A tryptophan near the end of a helix marked one edge of the binding site on the NB-ARC and TPR domain protein from Lasallia pustulata. A 94-residue minibinder faced this largely helical surface with two helices, here called helix 1 and helix 2, and a loop.

Target sequence: MAEAEAMYRRALEGSEKAWGPEHTSTLDTVDNLGNLYNNQGKMAEAEAMYRRALEGYEKAWGPEHTSTLDTINKLGVLYADQGKMAEAEAMYRRALEGYEKAWGPR

Starting binder sequence: MRIRVRIELKDGRVSELYVDDNVVIIRLPSGRVLRRPKGPNESPFLIAVDAVGIMFRDYGVKSVELEFLDEELTPSERLQERLMREYIEYLLSQ

Folding the sequences together gives this model.
């Protein structure tokens, strides 16, 4: 766990230097750090990483891209784990609306 | 989390989805079976939502049977199940 975090932090630093903080390769590393923090129970750190990834994915690919929707869902799960059920529901509904718009279901 | 969906079409054909943390299995109305690993960043919930939506887009759906197969669901999973059932009812009403 600590070895994985150090690896991801070095990868993040390298990606930021090479491509910048909002490049999608950088955002993939941010998302992975979020997952690691979540697995460690570090919910505030996980939320910060997921929010950064979400913002970047929205800018890069838009609100209805699968990476954007997957990140929204992860925030929903994180909010639910914190007992923030209204926030979790809002995230899940946002993800559902994204799929509906992308596919055009009736 | 383990989700199973059975979709009956108005023409009598059946499609089925099974997804868990490791695998996605889809039996299409043609009978063709698609099987792939689930990606580590993919949610079984969202995979099921997407698959149901596609079936409604491409086929005449008569009914949907949704099962969350785990004996106990977390509060997050119970919320996802409720929202998915709401989504299915919405699609059936269209």
């Amino acid at each position: 766990m600590a070895e994985a975090e150090a690896m991801y932090r070095r990868a993040l630093e390298g990606s930021e230097k090479a491509w910048g903080p909002e490049h999608t390769s950088t955002l993939d590393t941010v998302d992975n750090l979020g997952n690691l923090y979540n697995n460690q129970g570090k919910m505030a750190e996980a939320e910060a990483m997921y929010r950064r990834a979400l913002e970047g994915y929205e800018k890069a690919w838009g609100p209805e891209h699968t990476s954007t929707l997957d990140t929204i869902n992860k925030l929903g799960v994180l909010y639910a784990d914190q007992g923030k059920m209204a926030e979790a529901e809002a995230m899940y509904r946002r993800a559902l609306e994204g799929y509906e718009k992308a596919w055009g279901p009736r | 989390m383990r989700i199973r969906v059975r979709i009956e079409l108005k023409d009598g054909r059946v499609s089925e989805l099974y997804v868990d943390d490791n695998v996605v299995i889809i039996r299409l109305p043609s009978g063709r079976v698609l099987r792939r690993p689930k990606g580590p960043n993919e949610s079984p919930f969202l995979i099921a939502v997407d698959a149901v939506g596609i079936m409604f887009r491409d086929y005449g759906v008569k009914s949907v049977e949704l099962e969350f197969l785990d004996e106990e669901l977390t509060p997050s999973e119970r919320l996802q199940e409720r929202l998915m059932r709401e989504y299915i009812e919405y699609l059936l009403s269209q």

All structures and changes in binding were computed, and none was measured.

Binding with asparagine in place of the binder's Leu83 was predicted to be far weaker than at the start. This helix 2 leucine had rested against target Glu89, Tyr92 and Arg93, whereas the variant could not be reliably positioned. A short, polar amide probably suited that mostly nonpolar contact surface poorly.

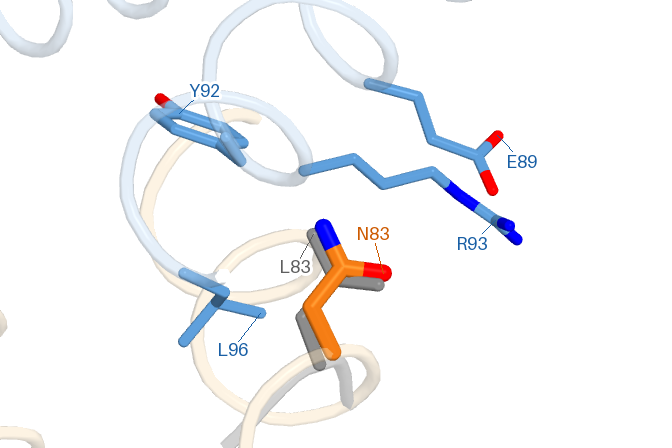
Asparagine (orange) in place of Leu83 (gray), with target Glu89, Tyr92, Arg93 and Leu96 (blue). Throughout, dashed lines are the polar contacts of just the one model drawn; only those that persist from model to model count as bonds in the text.

With phenylalanine in place of Leu79, the modelled binder held the target far less tightly than the starting design. Leu79, on helix 2, had nestled among target Met85, Ala88, Glu89 and Tyr92. No dependable complex emerged, suggesting that the rigid ring did not fit there.

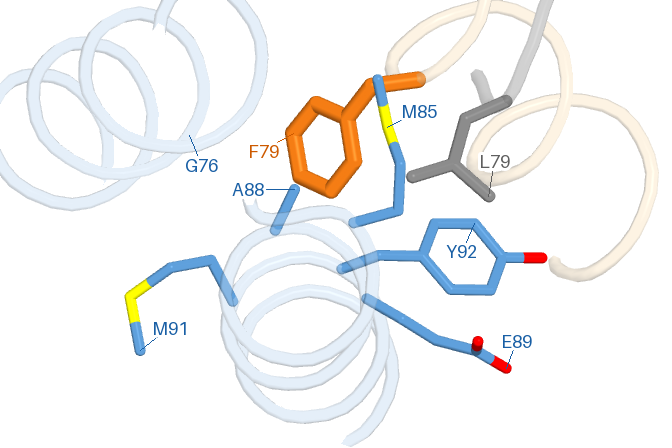
Phenylalanine in place of Leu79, with target Met85, Ala88, Glu89 and Tyr92.

The binder bearing phenylalanine in place of Tyr87 was predicted to bind better than the starting design. The helix 2 tyrosine had contacted target Leu96; phenylalanine also reached Glu100 and Trp103. Removing the hydroxyl may have let the ring settle against more nonpolar surface. Elsewhere, the backbone of binder Phe56 gained a hydrogen bond to target Arg106, although some other packing was lost. This substitution was carried forward.

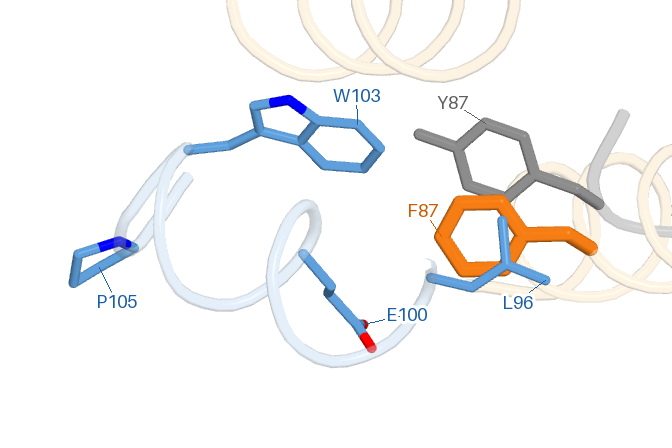
Phenylalanine in place of Tyr87, with target Leu96, Glu100 and Trp103.

The variant with tyrosine in place of Leu83 looked, in the predictions, like a large step backward from the best design so far. Leucine's fit against target Glu89, Tyr92 and Arg93 gave way to an uncertain binding arrangement, perhaps because the larger ring crowded the helices.

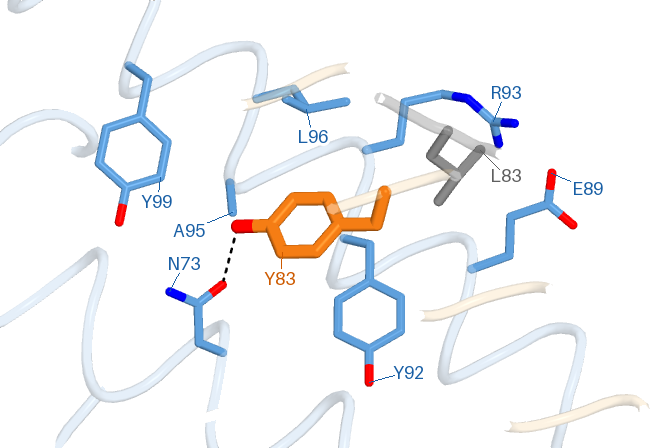
Tyrosine in place of Leu83, with target Glu89, Tyr92, Arg93 and Leu96.

Arginine in place of Asp50 left predicted affinity about unchanged and was not kept. This helix 1 position still lay against target Tyr99 but lost its hydrogen bond to Trp103. Neither that bond nor the negative charge seemed essential.

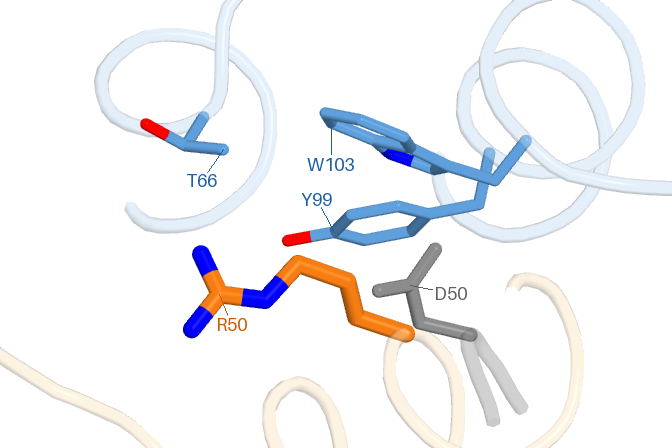
Arginine in place of Asp50, with target Tyr99 and Trp103.

When glutamate was introduced in place of Tyr90, binding was expected to stay about the same. The helix 2 tyrosine had touched and hydrogen-bonded to target Glu100, whereas glutamate put a like charge nearby. A new hydrogen bond from binder Arg57 to the backbone of target Trp103 may have offset the repulsion. Tyr90 was retained.

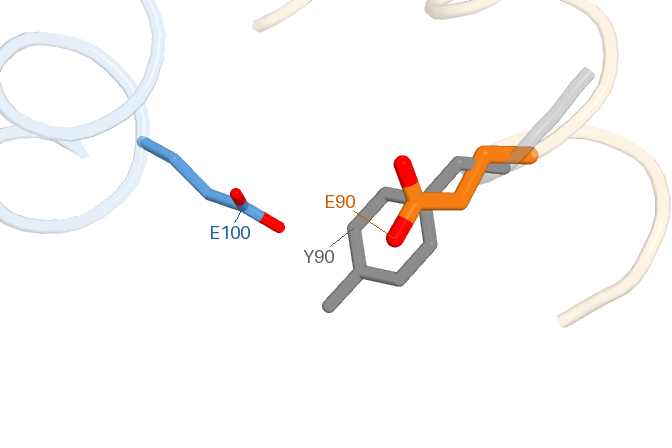
Glutamate in place of Tyr90, with target Glu100.

Computed binding with serine in place of Gln80 was essentially unchanged. The helix 2 glutamine had hydrogen-bonded to target Asn73 and leaned on Tyr92, which the shorter serine only grazed. Binder Phe45 gained contact with that tyrosine, possibly compensating. Gln80 stayed.

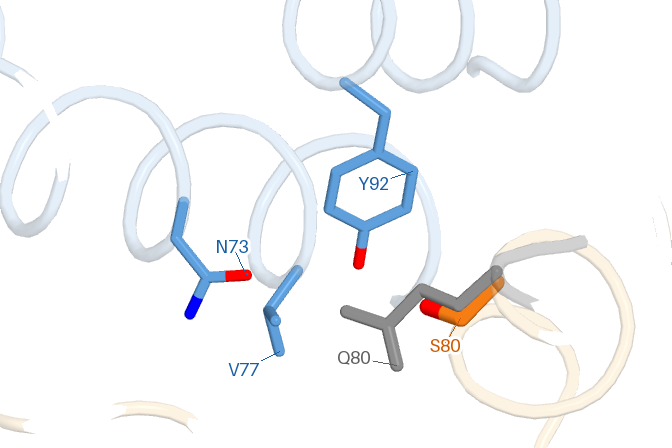
Serine in place of Gln80, with target Asn73, Val77 and Tyr92.

With alanine in place of Leu83, the binder was predicted to bind less tightly. Alanine only brushed target Tyr92 and Leu96, giving up leucine's close contacts, and binder Leu79 lost its hold on target Ala88 and Glu89. A methyl group was probably too small to fill the space.

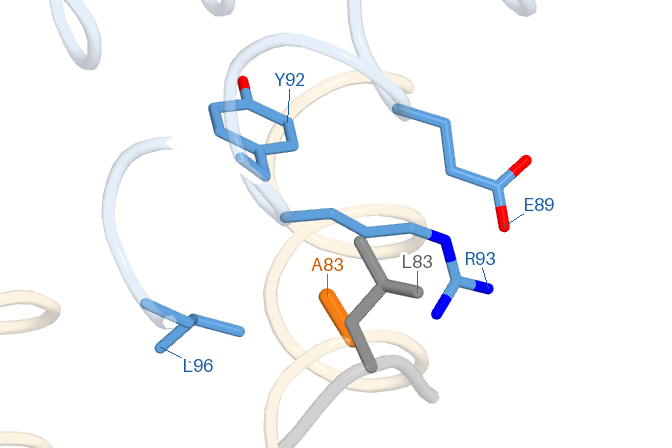
Alanine in place of Leu83, with target Glu89, Tyr92, Arg93 and Leu96.

The binder bearing leucine in place of Gly53 was modelled as binding about as well as the best design so far. Glycine, on helix 1, had scarcely reached target Trp103, while leucine met Tyr99 and Glu100. However, binder Val49 and Phe87 lost their packing against target Trp103, so gains and losses may have cancelled. Glycine was kept.

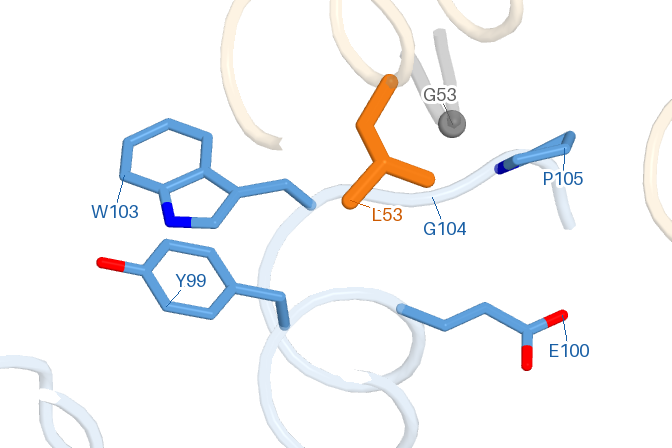
Leucine in place of Gly53, with target Tyr99, Glu100 and Trp103.

The variant with tyrosine in place of Asp50 was a predicted step backward. Its ring lay against target Tyr99 and Trp103 but lacked aspartate's hydrogen bond to the latter. Since arginine had lost the same bond without penalty, the contacts did not readily explain the decline.

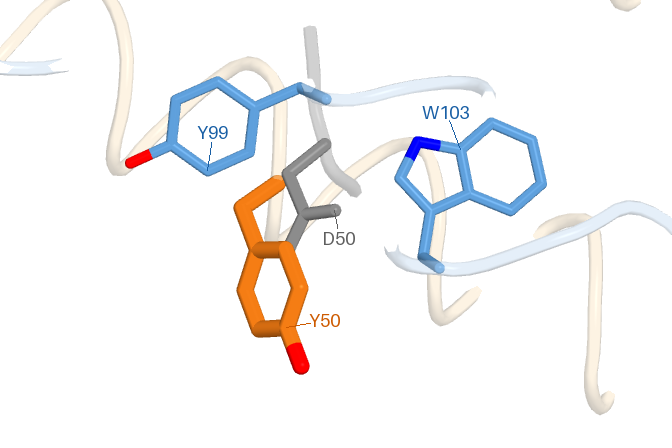
Tyrosine in place of Asp50, with target Tyr99 and Trp103.

Glutamine in place of Leu83 severely compromised predicted affinity. Where leucine had fitted against target Glu89, Tyr92 and Arg93, glutamine yielded no trustworthy complex. Because the two are similar in size, polarity was the likelier problem, as with asparagine.

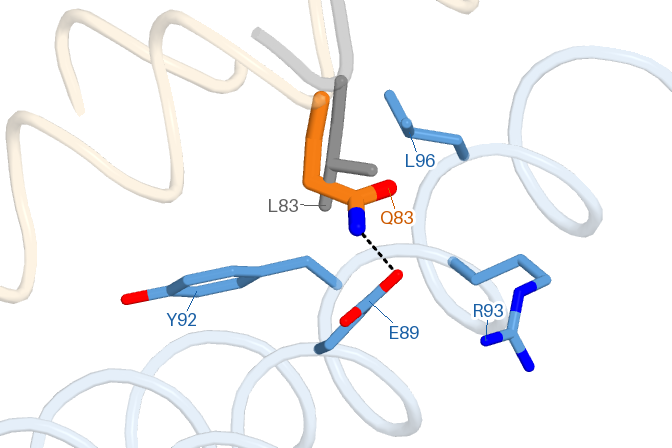
Glutamine in place of Leu83, with target Glu89, Tyr92, Arg93 and Leu96.

When histidine was introduced in place of Arg82, computed binding held roughly steady. The helix 2 arginine had formed a salt bridge with target Glu89 while sitting near the positive Arg93; histidine made no lasting contact. Losing an attraction and a repulsion together plausibly balanced out, and Arg82 remained.

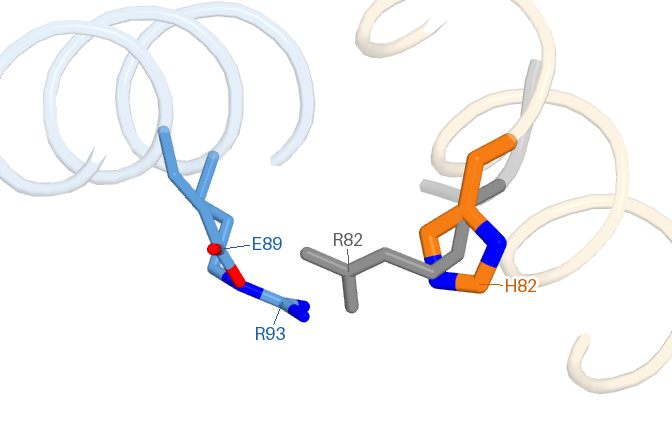
Histidine in place of Arg82, with target Glu89 and Arg93.

Binding with arginine in place of Tyr90 was predicted to be about the same, and the substitution was not adopted. A salt bridge replaced tyrosine's hydrogen bond and packing with target Glu100. As both charges were tolerated, this position appeared to contribute little through electrostatics.

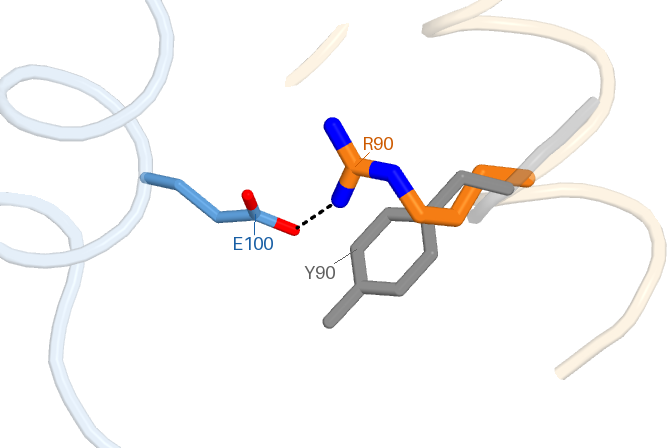
Arginine in place of Tyr90, with target Glu100.

With tryptophan in place of Phe45, the modelled binder held the target more tightly. In the best design so far, this helix 1 phenylalanine had only skimmed target Asn73, Tyr92 and Leu96. Tryptophan hydrogen-bonded to the first and pressed against the other two, probably benefiting from its larger ring and indole NH. It was carried forward alongside Phe87.

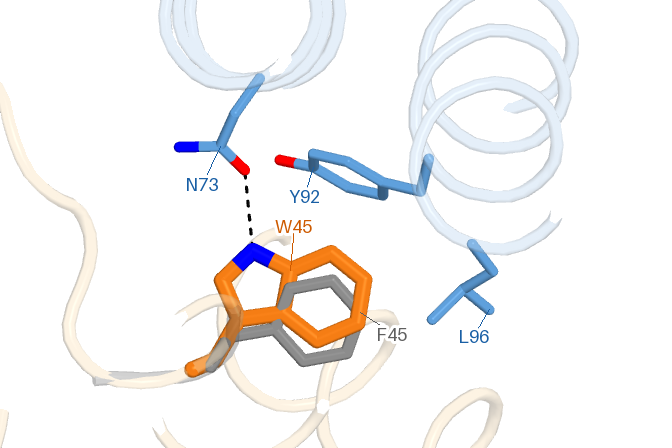
Tryptophan in place of Phe45, with target Asn73, Tyr92 and Leu96.

The binder bearing histidine in place of Leu46 was predicted to bind worse than the best design so far. The helix 1 leucine had contacted target Asn73 and Tyr99. Histidine stayed against Tyr99 and hydrogen-bonded to it and to target Asp70, but the bonds from binder Asn41 to target Lys74 and from binder Trp45 to target Asn73 disappeared. The new polar contacts apparently came at their neighbours' expense.

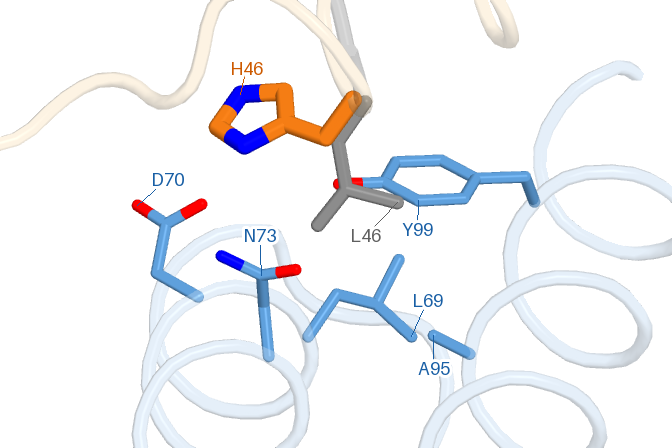
Histidine in place of Leu46, with target Asp70, Asn73 and Tyr99.

The variant with tyrosine in place of Trp45 looked like a setback in the calculations. Tyrosine made only glancing contact with target Asn73 and Leu96, losing tryptophan's hydrogen bond and packing. The binder's loop residue Asn41 also lost its bonds to target Asn35 and Lys74. The indole's particular shape seemed to matter more than simply having an aromatic hydrogen-bond donor.

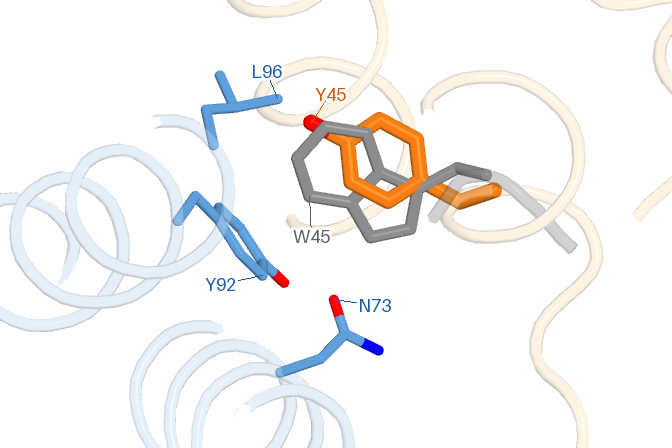
Tyrosine in place of Trp45, with target Asn73, Tyr92 and Leu96.

Methionine in place of Phe56 greatly boosted predicted affinity and was carried forward with Trp45 and Phe87. Both side chains at this helix 1 position hardly touched target Arg106, and binder Gln80 lost its hydrogen bond to target Asn73. The contacts did not account for the gain.

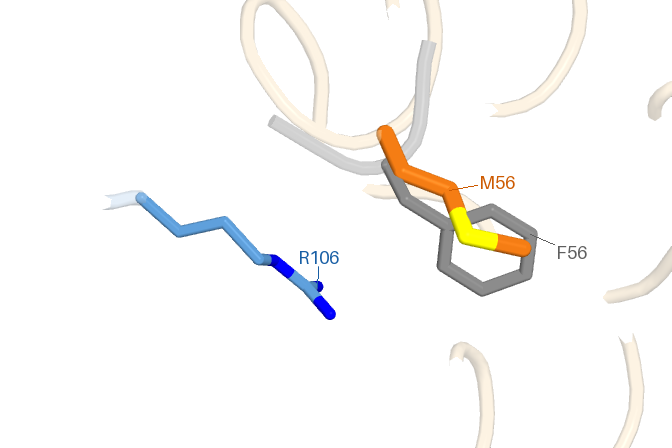
Methionine in place of Phe56, with target Arg106.

When phenylalanine was introduced in place of Leu46, binding was expected to weaken sharply. The ring kept contact with target Asn73 but exchanged Tyr99 for Val77 and Tyr92, while binder Asn41 and Trp45 lost their hydrogen bonds to the target. As with histidine, a ring here seemed to disturb the neighbouring polar contacts.

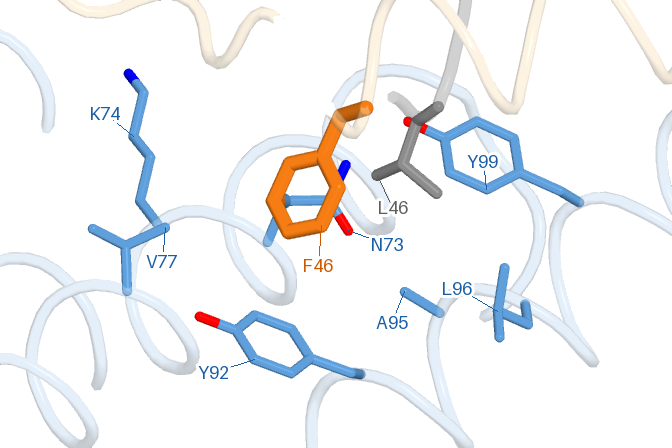
Phenylalanine in place of Leu46, with target Asn73, Val77, Tyr92 and Tyr99.

The best design overall carried tryptophan in place of Phe45, methionine in place of Phe56 and phenylalanine in place of Tyr87. It was predicted to bind far better than the starting design, through a confidently modelled interface.

Final binder sequence: MRIRVRIELKDGRVSELYVDDNVVIIRLPSGRVLRRPKGPNESPWLIAVDAVGIMMRDYGVKSVELEFLDEELTPSERLQERLMREFIEYLLSQ

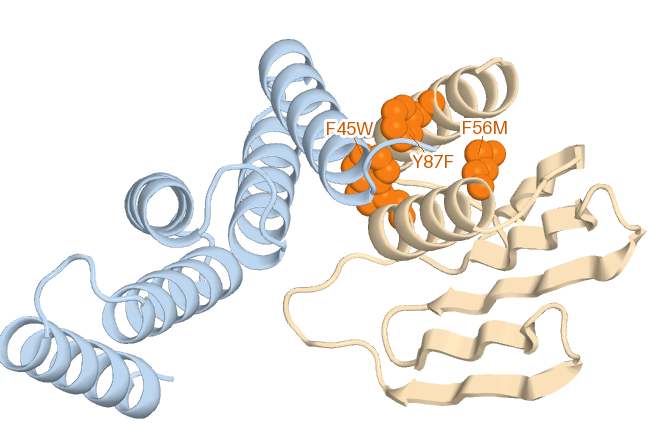
The final complex, with the target pale blue, the binder pale orange, and binder Trp45, Met56 and Phe87 as orange spheres.

Taken together, the predictions favored closely fitted nonpolar side chains along the target surface from Met85 to Trp103. On binder helix 2, that meant leucines at positions 79 and 83 beside target Tyr92, and phenylalanine at 87 against target Leu96 and Trp103. On helix 1, it meant tryptophan at 45, combining packing with a hydrogen bond to target Asn73, and leucine at 46 against target Tyr99. Methionine at 56 was strongly preferred to phenylalanine, for reasons that remained unclear.

Binder positions 53, 80, 82 and 90 tolerated the substitutions tried without benefit, and position 50 accepted arginine but fared worse with tyrosine. The predictions disfavored small, polar or bulky replacements at 83, rings at 46 or 79, and tyrosine at 45. Every variant that lost the hydrogen bonds from binder Asn41 to target Lys74 and from binder Trp45 to target Asn73 had weaker predicted binding, even when it made new contacts of its own.